# Shaping a minibinder against arsenate reductase

The target is arsenate reductase from Aliicoccus persicus: MVKIYGYKKCSTCMKAKKFLSENNKDVTFIDMVEDRLDKDTISDVIAQSGEDIDSFFNTRGKKFKELELKDKLPAMSDDEKLDVLASDGMLIKRPITVSRDAVVIGFNENTYRETFKL

The starting binder is a 64-residue miniprotein: QSIEEFEEEMRKEFKKQLAFFKKKHPEYDLSKLDPNNPTDKDISKLQALMEYEGVEEDYIEKFQ

The site centres on a target helix carrying Ser11, Thr12, Met14, Lys15, Lys17, Lys18, Ser21 and Glu22. It extends to helical Lys62, Lys63 and Met90, and to loop residues Tyr7, Lys9, Cys10, Val33, Glu34, Arg60, Gly61 and Arg94.

Every structure and binding outcome here comes from computation rather than experiment. Each candidate is compared with the parent sequence, the best design so far, and replaces it only if predicted to bind better. Mutations are always in the binder. The starting design has no reliable placement on the target, so its contacts are unknown.

## Helix 1 and the helices beyond it

Does I3H, in helix 1, make a better, worse or equivalent binder? A worse one, by prediction. Histidine is more polar than isoleucine, but the complex remains uncertain, so no contact explains the decline.

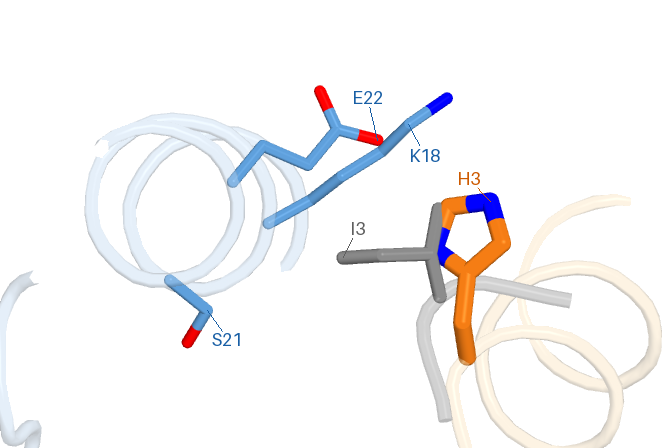
I3H near the target's Lys18, Ser21 and Glu22, with the old side chain gray, the new one orange and target residues blue. Only one of the repeated predictions is pictured each time, with dashes for its possible hydrogen bonds; the text goes by what most predictions agree on, which may be fewer bonds.

Is M10L, further along helix 1, an improvement over the parent sequence? No, predicted binding is on par, and Met10 stays. The pose is still unsettled, and exchanging one hydrophobic side chain for another may change too little to matter.

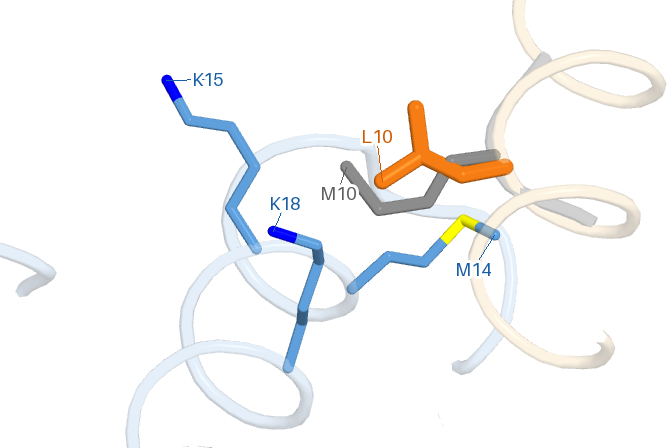
M10L with the target's Met14, Lys15 and Lys18.

Do E7R in helix 1 and E57D in helix 3 together impair binding? Yes, modelled binding is impaired. One mutation reverses a charge and the other shortens an acid, but their effects cannot be separated, and no dependable pose emerges.

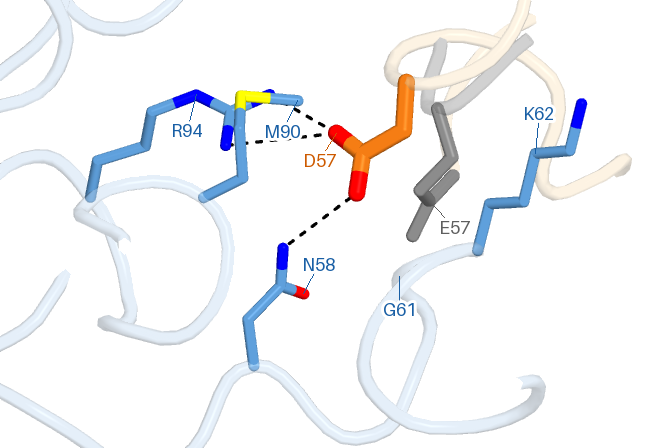
E57D with the target's Asn58, Gly61, Lys62, Met90 and Arg94, the old binder laid onto the new pose.

What does Q47R, in helix 2, do to binding? It is predicted to impair it. Added positive charge may be unwelcome at a site rich in lysine and arginine, though there is no firm placement to confirm this.

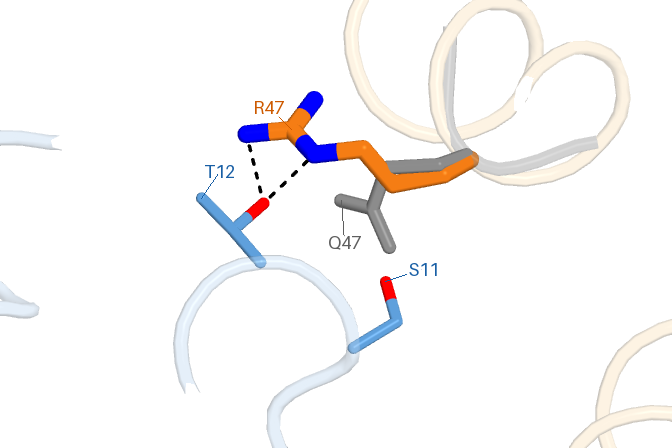
Q47R with the target's Ser11 and Thr12, the old binder laid onto the new pose.

Is I43S, also in helix 2, better, worse or equivalent? Computed binding is about equivalent, so Ile43 stays. The small, polar serine grazes the target's Ser11 and Lys15, apparently too lightly to add much.

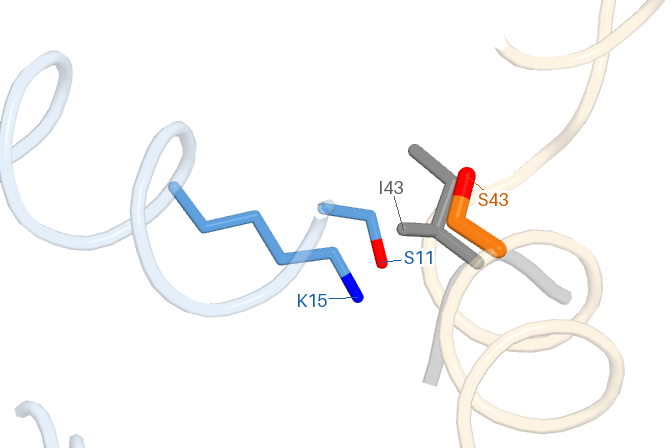
I43S with the target's Ser11 and Lys15.

## Along helix 1

Does the candidate pairing F6E with E13T, both in helix 1, improve on the parent sequence? No, it is a predicted step backward. An aromatic ring becomes an acid while another acid becomes threonine. The pose stays unresolved, and this pair alone cannot show which mutation matters.

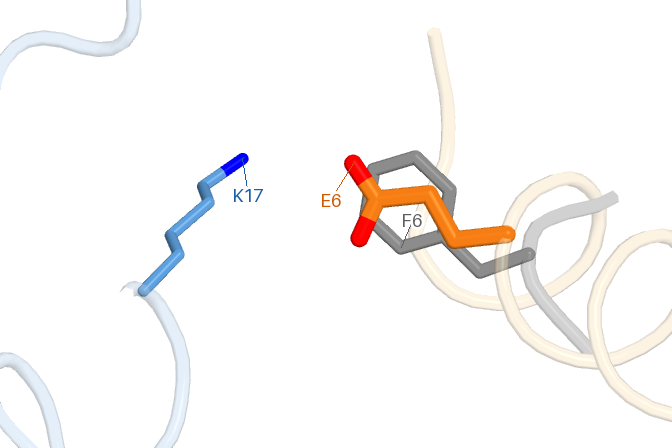
F6E with the target's Lys17, the old binder laid onto the new pose.

Does I3Y impair binding? Yes, according to the prediction, and again without a trustworthy pose. Both tyrosine and histidine fare worse than isoleucine, hinting that position 3 prefers an aliphatic side chain to a ring with a polar group.

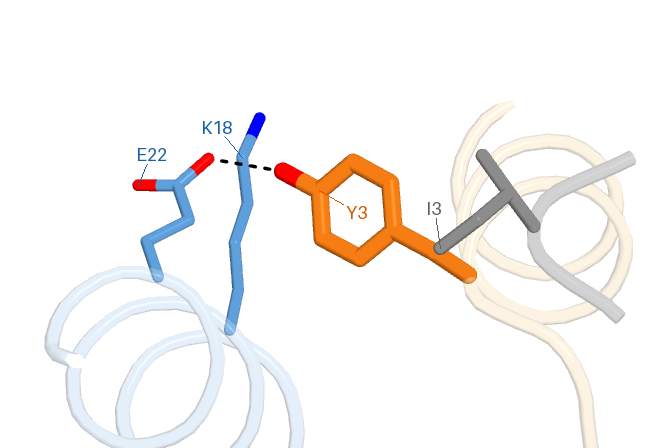
I3Y with the target's Lys18 and Glu22, the old binder laid onto the new pose.

What effect does E13S have? It weakens predicted binding. Serine gives up glutamate's length, charge and stronger helix preference. Any of these could matter, since the binder's placement is still unclear.

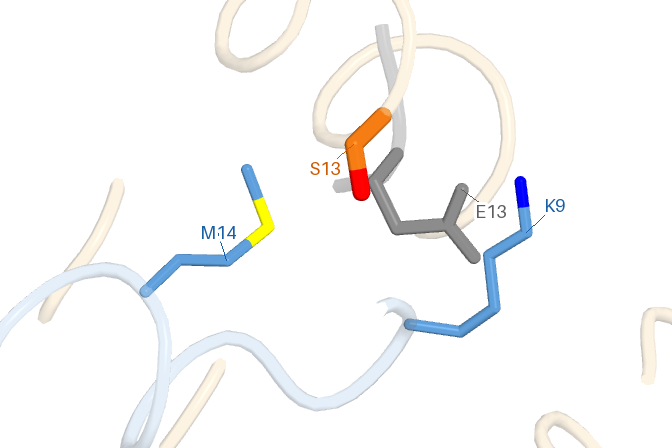
E13S with the target's Lys9 and Met14.

Taken alone, is F6E better, worse or equivalent? Worse, in the model, so this mutation needs no help from E13T to do harm. No pose settles, but a positively charged site evidently does not reward an acid at every position.

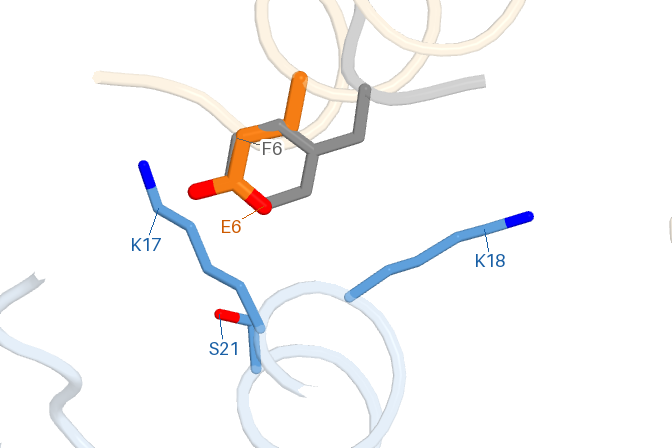
F6E with the target's Lys17, Lys18 and Ser21.

## The loop before helix 3, and helices 1 and 2

Is G54A, in the loop between helices 2 and 3, an improvement? No, predicted binding slips. Glycine can adopt backbone angles that alanine tolerates poorly, so the turn may suffer, although the uncertain complex offers no evidence.

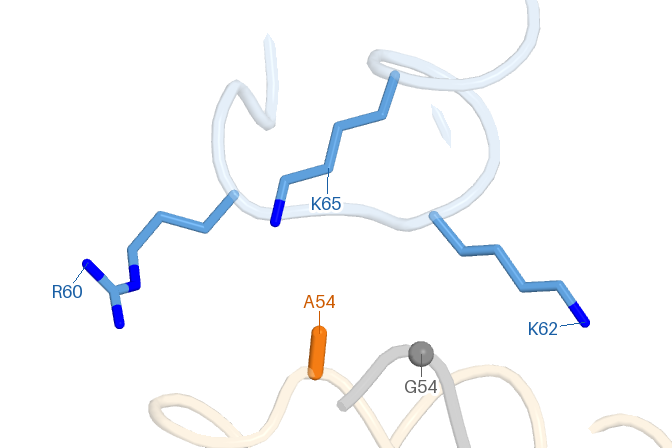
G54A with the target's Arg60, Lys62 and Lys65.

Does Q47T, in helix 2, impair binding? Yes, it is expected to, and the pose remains undefined. With both a longer, charged residue and a shorter, branched one faring worse, glutamine's particular reach and neutral amide may matter.

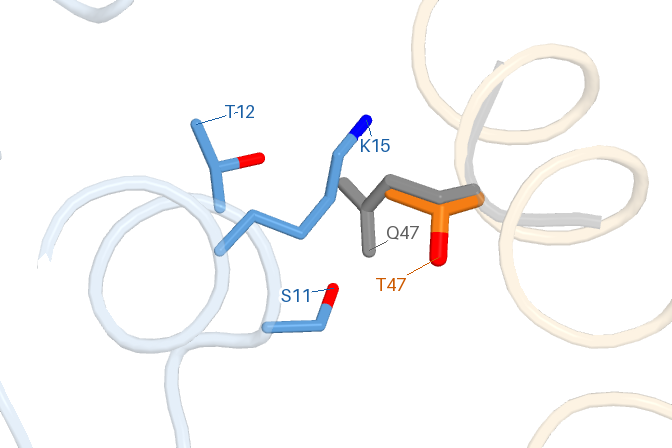
Q47T with the target's Ser11, Thr12 and Lys15, the old binder laid onto the new pose.

What does F6L, in helix 1, do to binding? It greatly enhances predicted binding, and this candidate becomes the parent sequence. The binder now has a defined pose, with Leu6 resting against the target's Lys17 and Lys18. Lysine has a hydrocarbon stem beneath its charged tip, and leucine probably fits those stems better than bulky phenylalanine or polar glutamate.

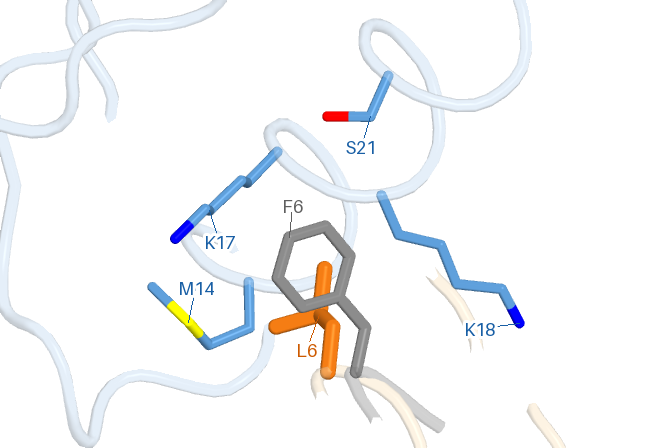
F6L with the target's Met14, Lys17, Lys18 and Ser21.

Gln17, in binder helix 1, hydrogen-bonds to the backbone of the target's Lys9. Is Q17W better, worse or equivalent? Far worse, by prediction, and the binder no longer settles in a reliable position. Tryptophan probably cannot reproduce the amide's hydrogen bond, and its bulk may crowd the target loop.

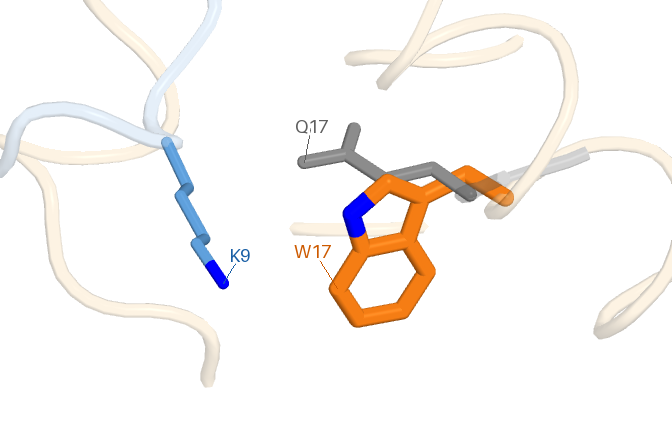
Q17W with the target's Lys9, the variant laid onto the earlier design's pose.

## Charged contacts of helices 1 and 3

Asp58, in binder helix 3, forms a salt bridge with the target's Lys62. Is D58H an improvement? No, modelled binding takes a step backward. His58 still hydrogen-bonds to that lysine, but a largely neutral ring likely holds it less well than a carboxylate. The backbone of binder Asp40 also loses its hydrogen bond to the target's Lys15.

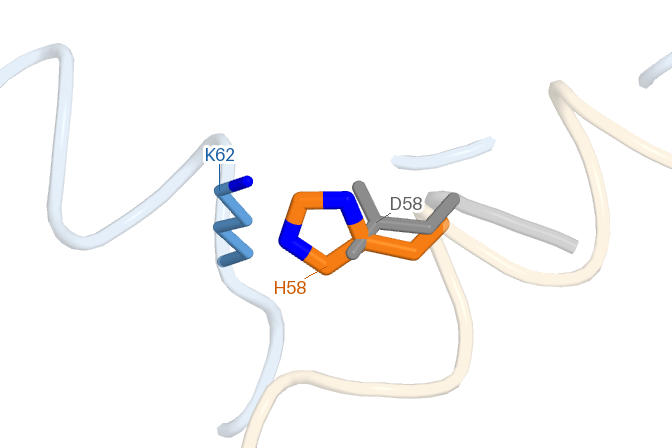
D58H with the target's Lys62.

Binder Glu7 lies along the target's Lys18 and forms a salt bridge with it, despite the like charge of target Glu22 nearby. Gln64, at the binder's tail, only brushes the target's Glu34. Do E7F and Q64E together impair binding? Yes, predicted binding is severely impaired.

Phe7 still leans on Lys18 but cannot pair with its charge, Glu64 makes no lasting contact, and binder Ile43 comes away from the target's Lys15. The lost salt bridge is a plausible cause, though neither mutation is tested alone.

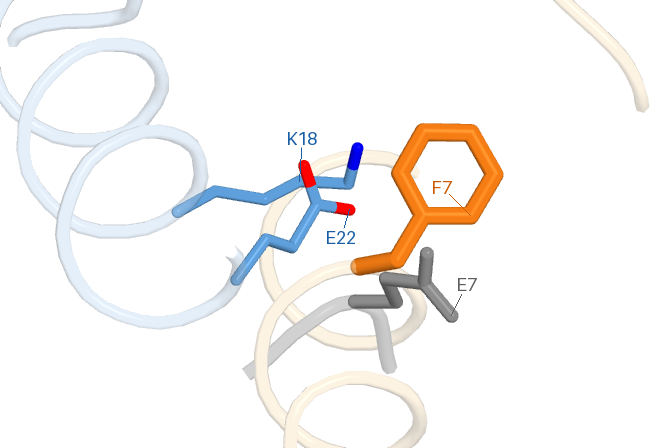
E7F with the target's Lys18 and Glu22.

In binder helix 3, Glu56 touches the target's Met90 and forms a salt bridge with Arg94, while Ile60 sits against the target's Tyr7 and Met90. What do E56D and I60E do together? They leave predicted binding about unchanged, and neither is kept.

Asp56 retains the salt bridge but not the Met90 contact, and Glu60 finds no steady partner. Backbone hydrogen bonds from binder Asp40 to target Lys15 and binder Phe63 to target Lys9 also disappear. The contacts do not explain why these losses cost so little, though the packing of Ile60 may be dispensable.

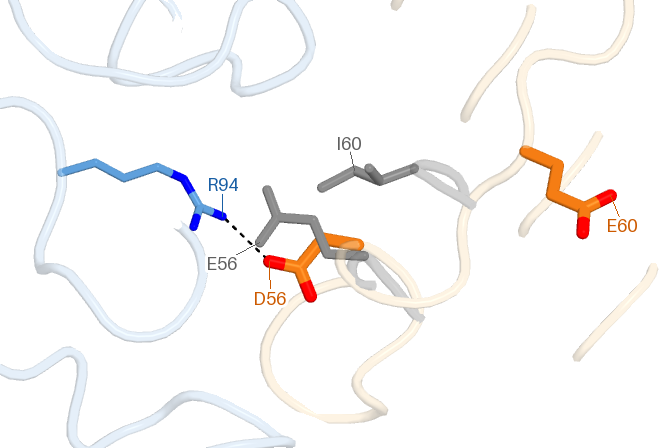
I60E and E56D with the target's Arg94, the old binder laid onto the new pose.

In binder helix 1, Glu7 pairs with the target's Lys18 near Glu22, and Met10 nestles against the target's Met14 and Lys15. Is E7R with M10A better, worse or equivalent? Much worse, in the prediction, and the pose becomes unreliable. Arginine could repel Lys18, while alanine removes most of a hydrophobic side chain. Either or both could be responsible.

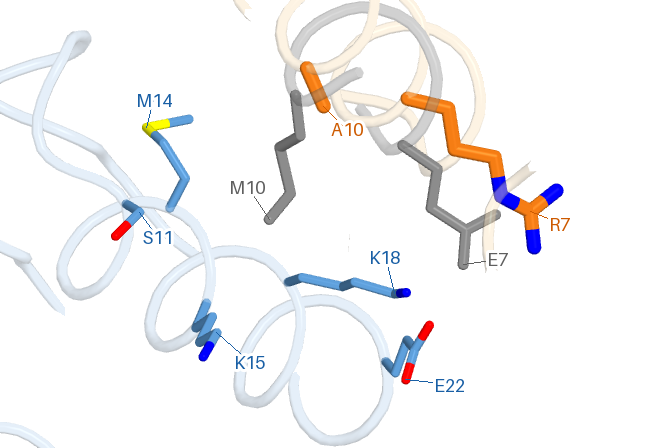
M10A and E7R with the target's Ser11, Met14, Lys15, Lys18 and Glu22.

## Around the target's Lys15 and Met90

Ile43, in binder helix 2, rests on the target's Lys15. Is I43M an improvement? Yes, predicted binding improves, and this candidate becomes the parent sequence. Met43 only skims the target's Ser11, and the backbone hydrogen bond from binder Asp40 to Lys15 is lost, so the contacts do not account for the gain. Methionine's flexibility might let helix 2 sit more comfortably.

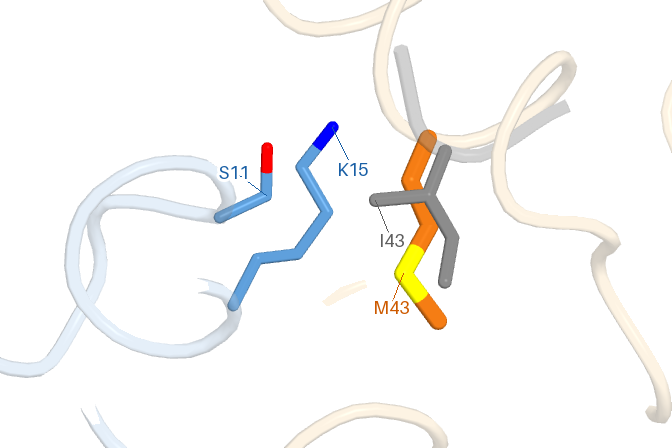
I43M with the target's Ser11 and Lys15.

Binder Ser44, in helix 2, hydrogen-bonds to the target's Lys15, and Ile60 lies against the target's Tyr7 and Met90. Do S44D and I60A together impair binding? No, they greatly improve it in the model, and both are kept.

Asp44 forms a salt bridge with Lys15, while Ala60 makes only glancing contact with Tyr7 and Met90. The new charge pair is an appealing explanation, but a smaller residue 60 could also ease the fit, and neither mutation is isolated.

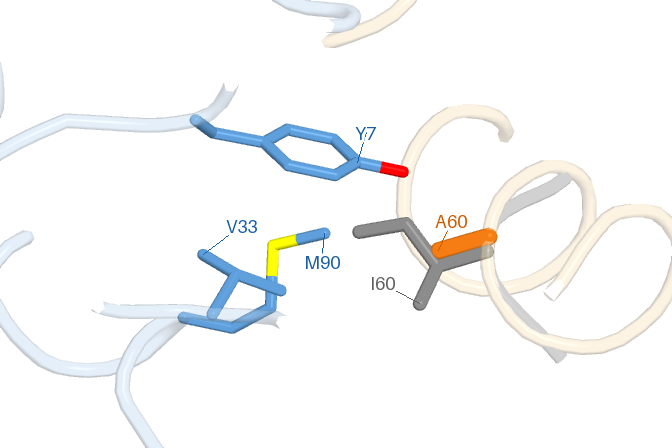
I60A with the target's Tyr7, Val33 and Met90.

## The whole interface

The best design carries F6L, I43M, S44D and I60A. It has a confidently modelled interface and is predicted to bind far better than the start.

Its sequence is: QSIEELEEEMRKEFKKQLAFFKKKHPEYDLSKLDPNNPTDKDMDKLQALMEYEGVEEDYAEKFQ

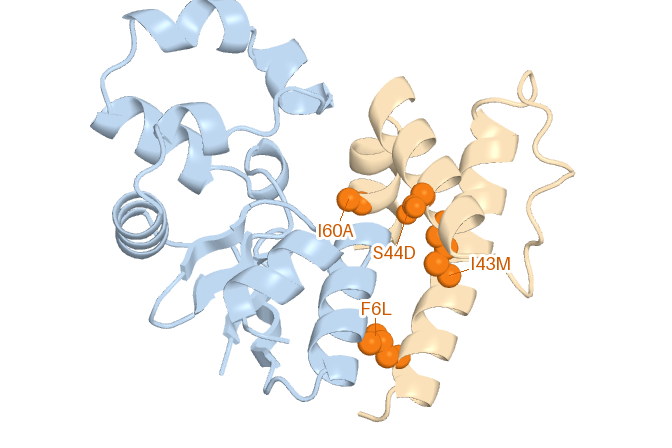
The final complex, with the target pale blue, the binder pale orange and side chains that differ from the start as orange spheres.

The predictions favor aliphatic packing between binder helix 1 and the target helix. Leu6, the clearest single gain, lies on Lys17 and Lys18, Met10 on Met14 and Lys15, and Ile3 on Ser21 and Glu22.

The favored design also places acids where they reach the target's positive charges: Glu7 to Lys18, Asp44 to Lys15, Glu51 to Arg60, Glu56 to Arg94 and Asp58 to Lys62. Only Asp58 is tested by replacing it alone. Binder Glu13 lies along the target's Lys9, and Glu57 hydrogen-bonds to the backbone of target Lys62 and Lys63 while touching Met90.

Neutral amides suit the polar contacts, with binder Gln17 bonding to the backbone of target Lys9 and Gln47 to Ser11. Binder Gln1 and the Phe63 backbone add hydrogen bonds to target Lys17 and Lys9, respectively. Methionine is preferred at binder position 43, and position 60 appears not to need a large hydrophobic side chain.

In the binder, the predictions argue against histidine or tyrosine at position 3, phenylalanine or glutamate at 6, serine at 13, tryptophan at 17, arginine or threonine at 47, alanine at 54 and histidine at 58. With less certainty, because the mutations come in pairs, they also discourage removing the acid at position 7 or shrinking Met10.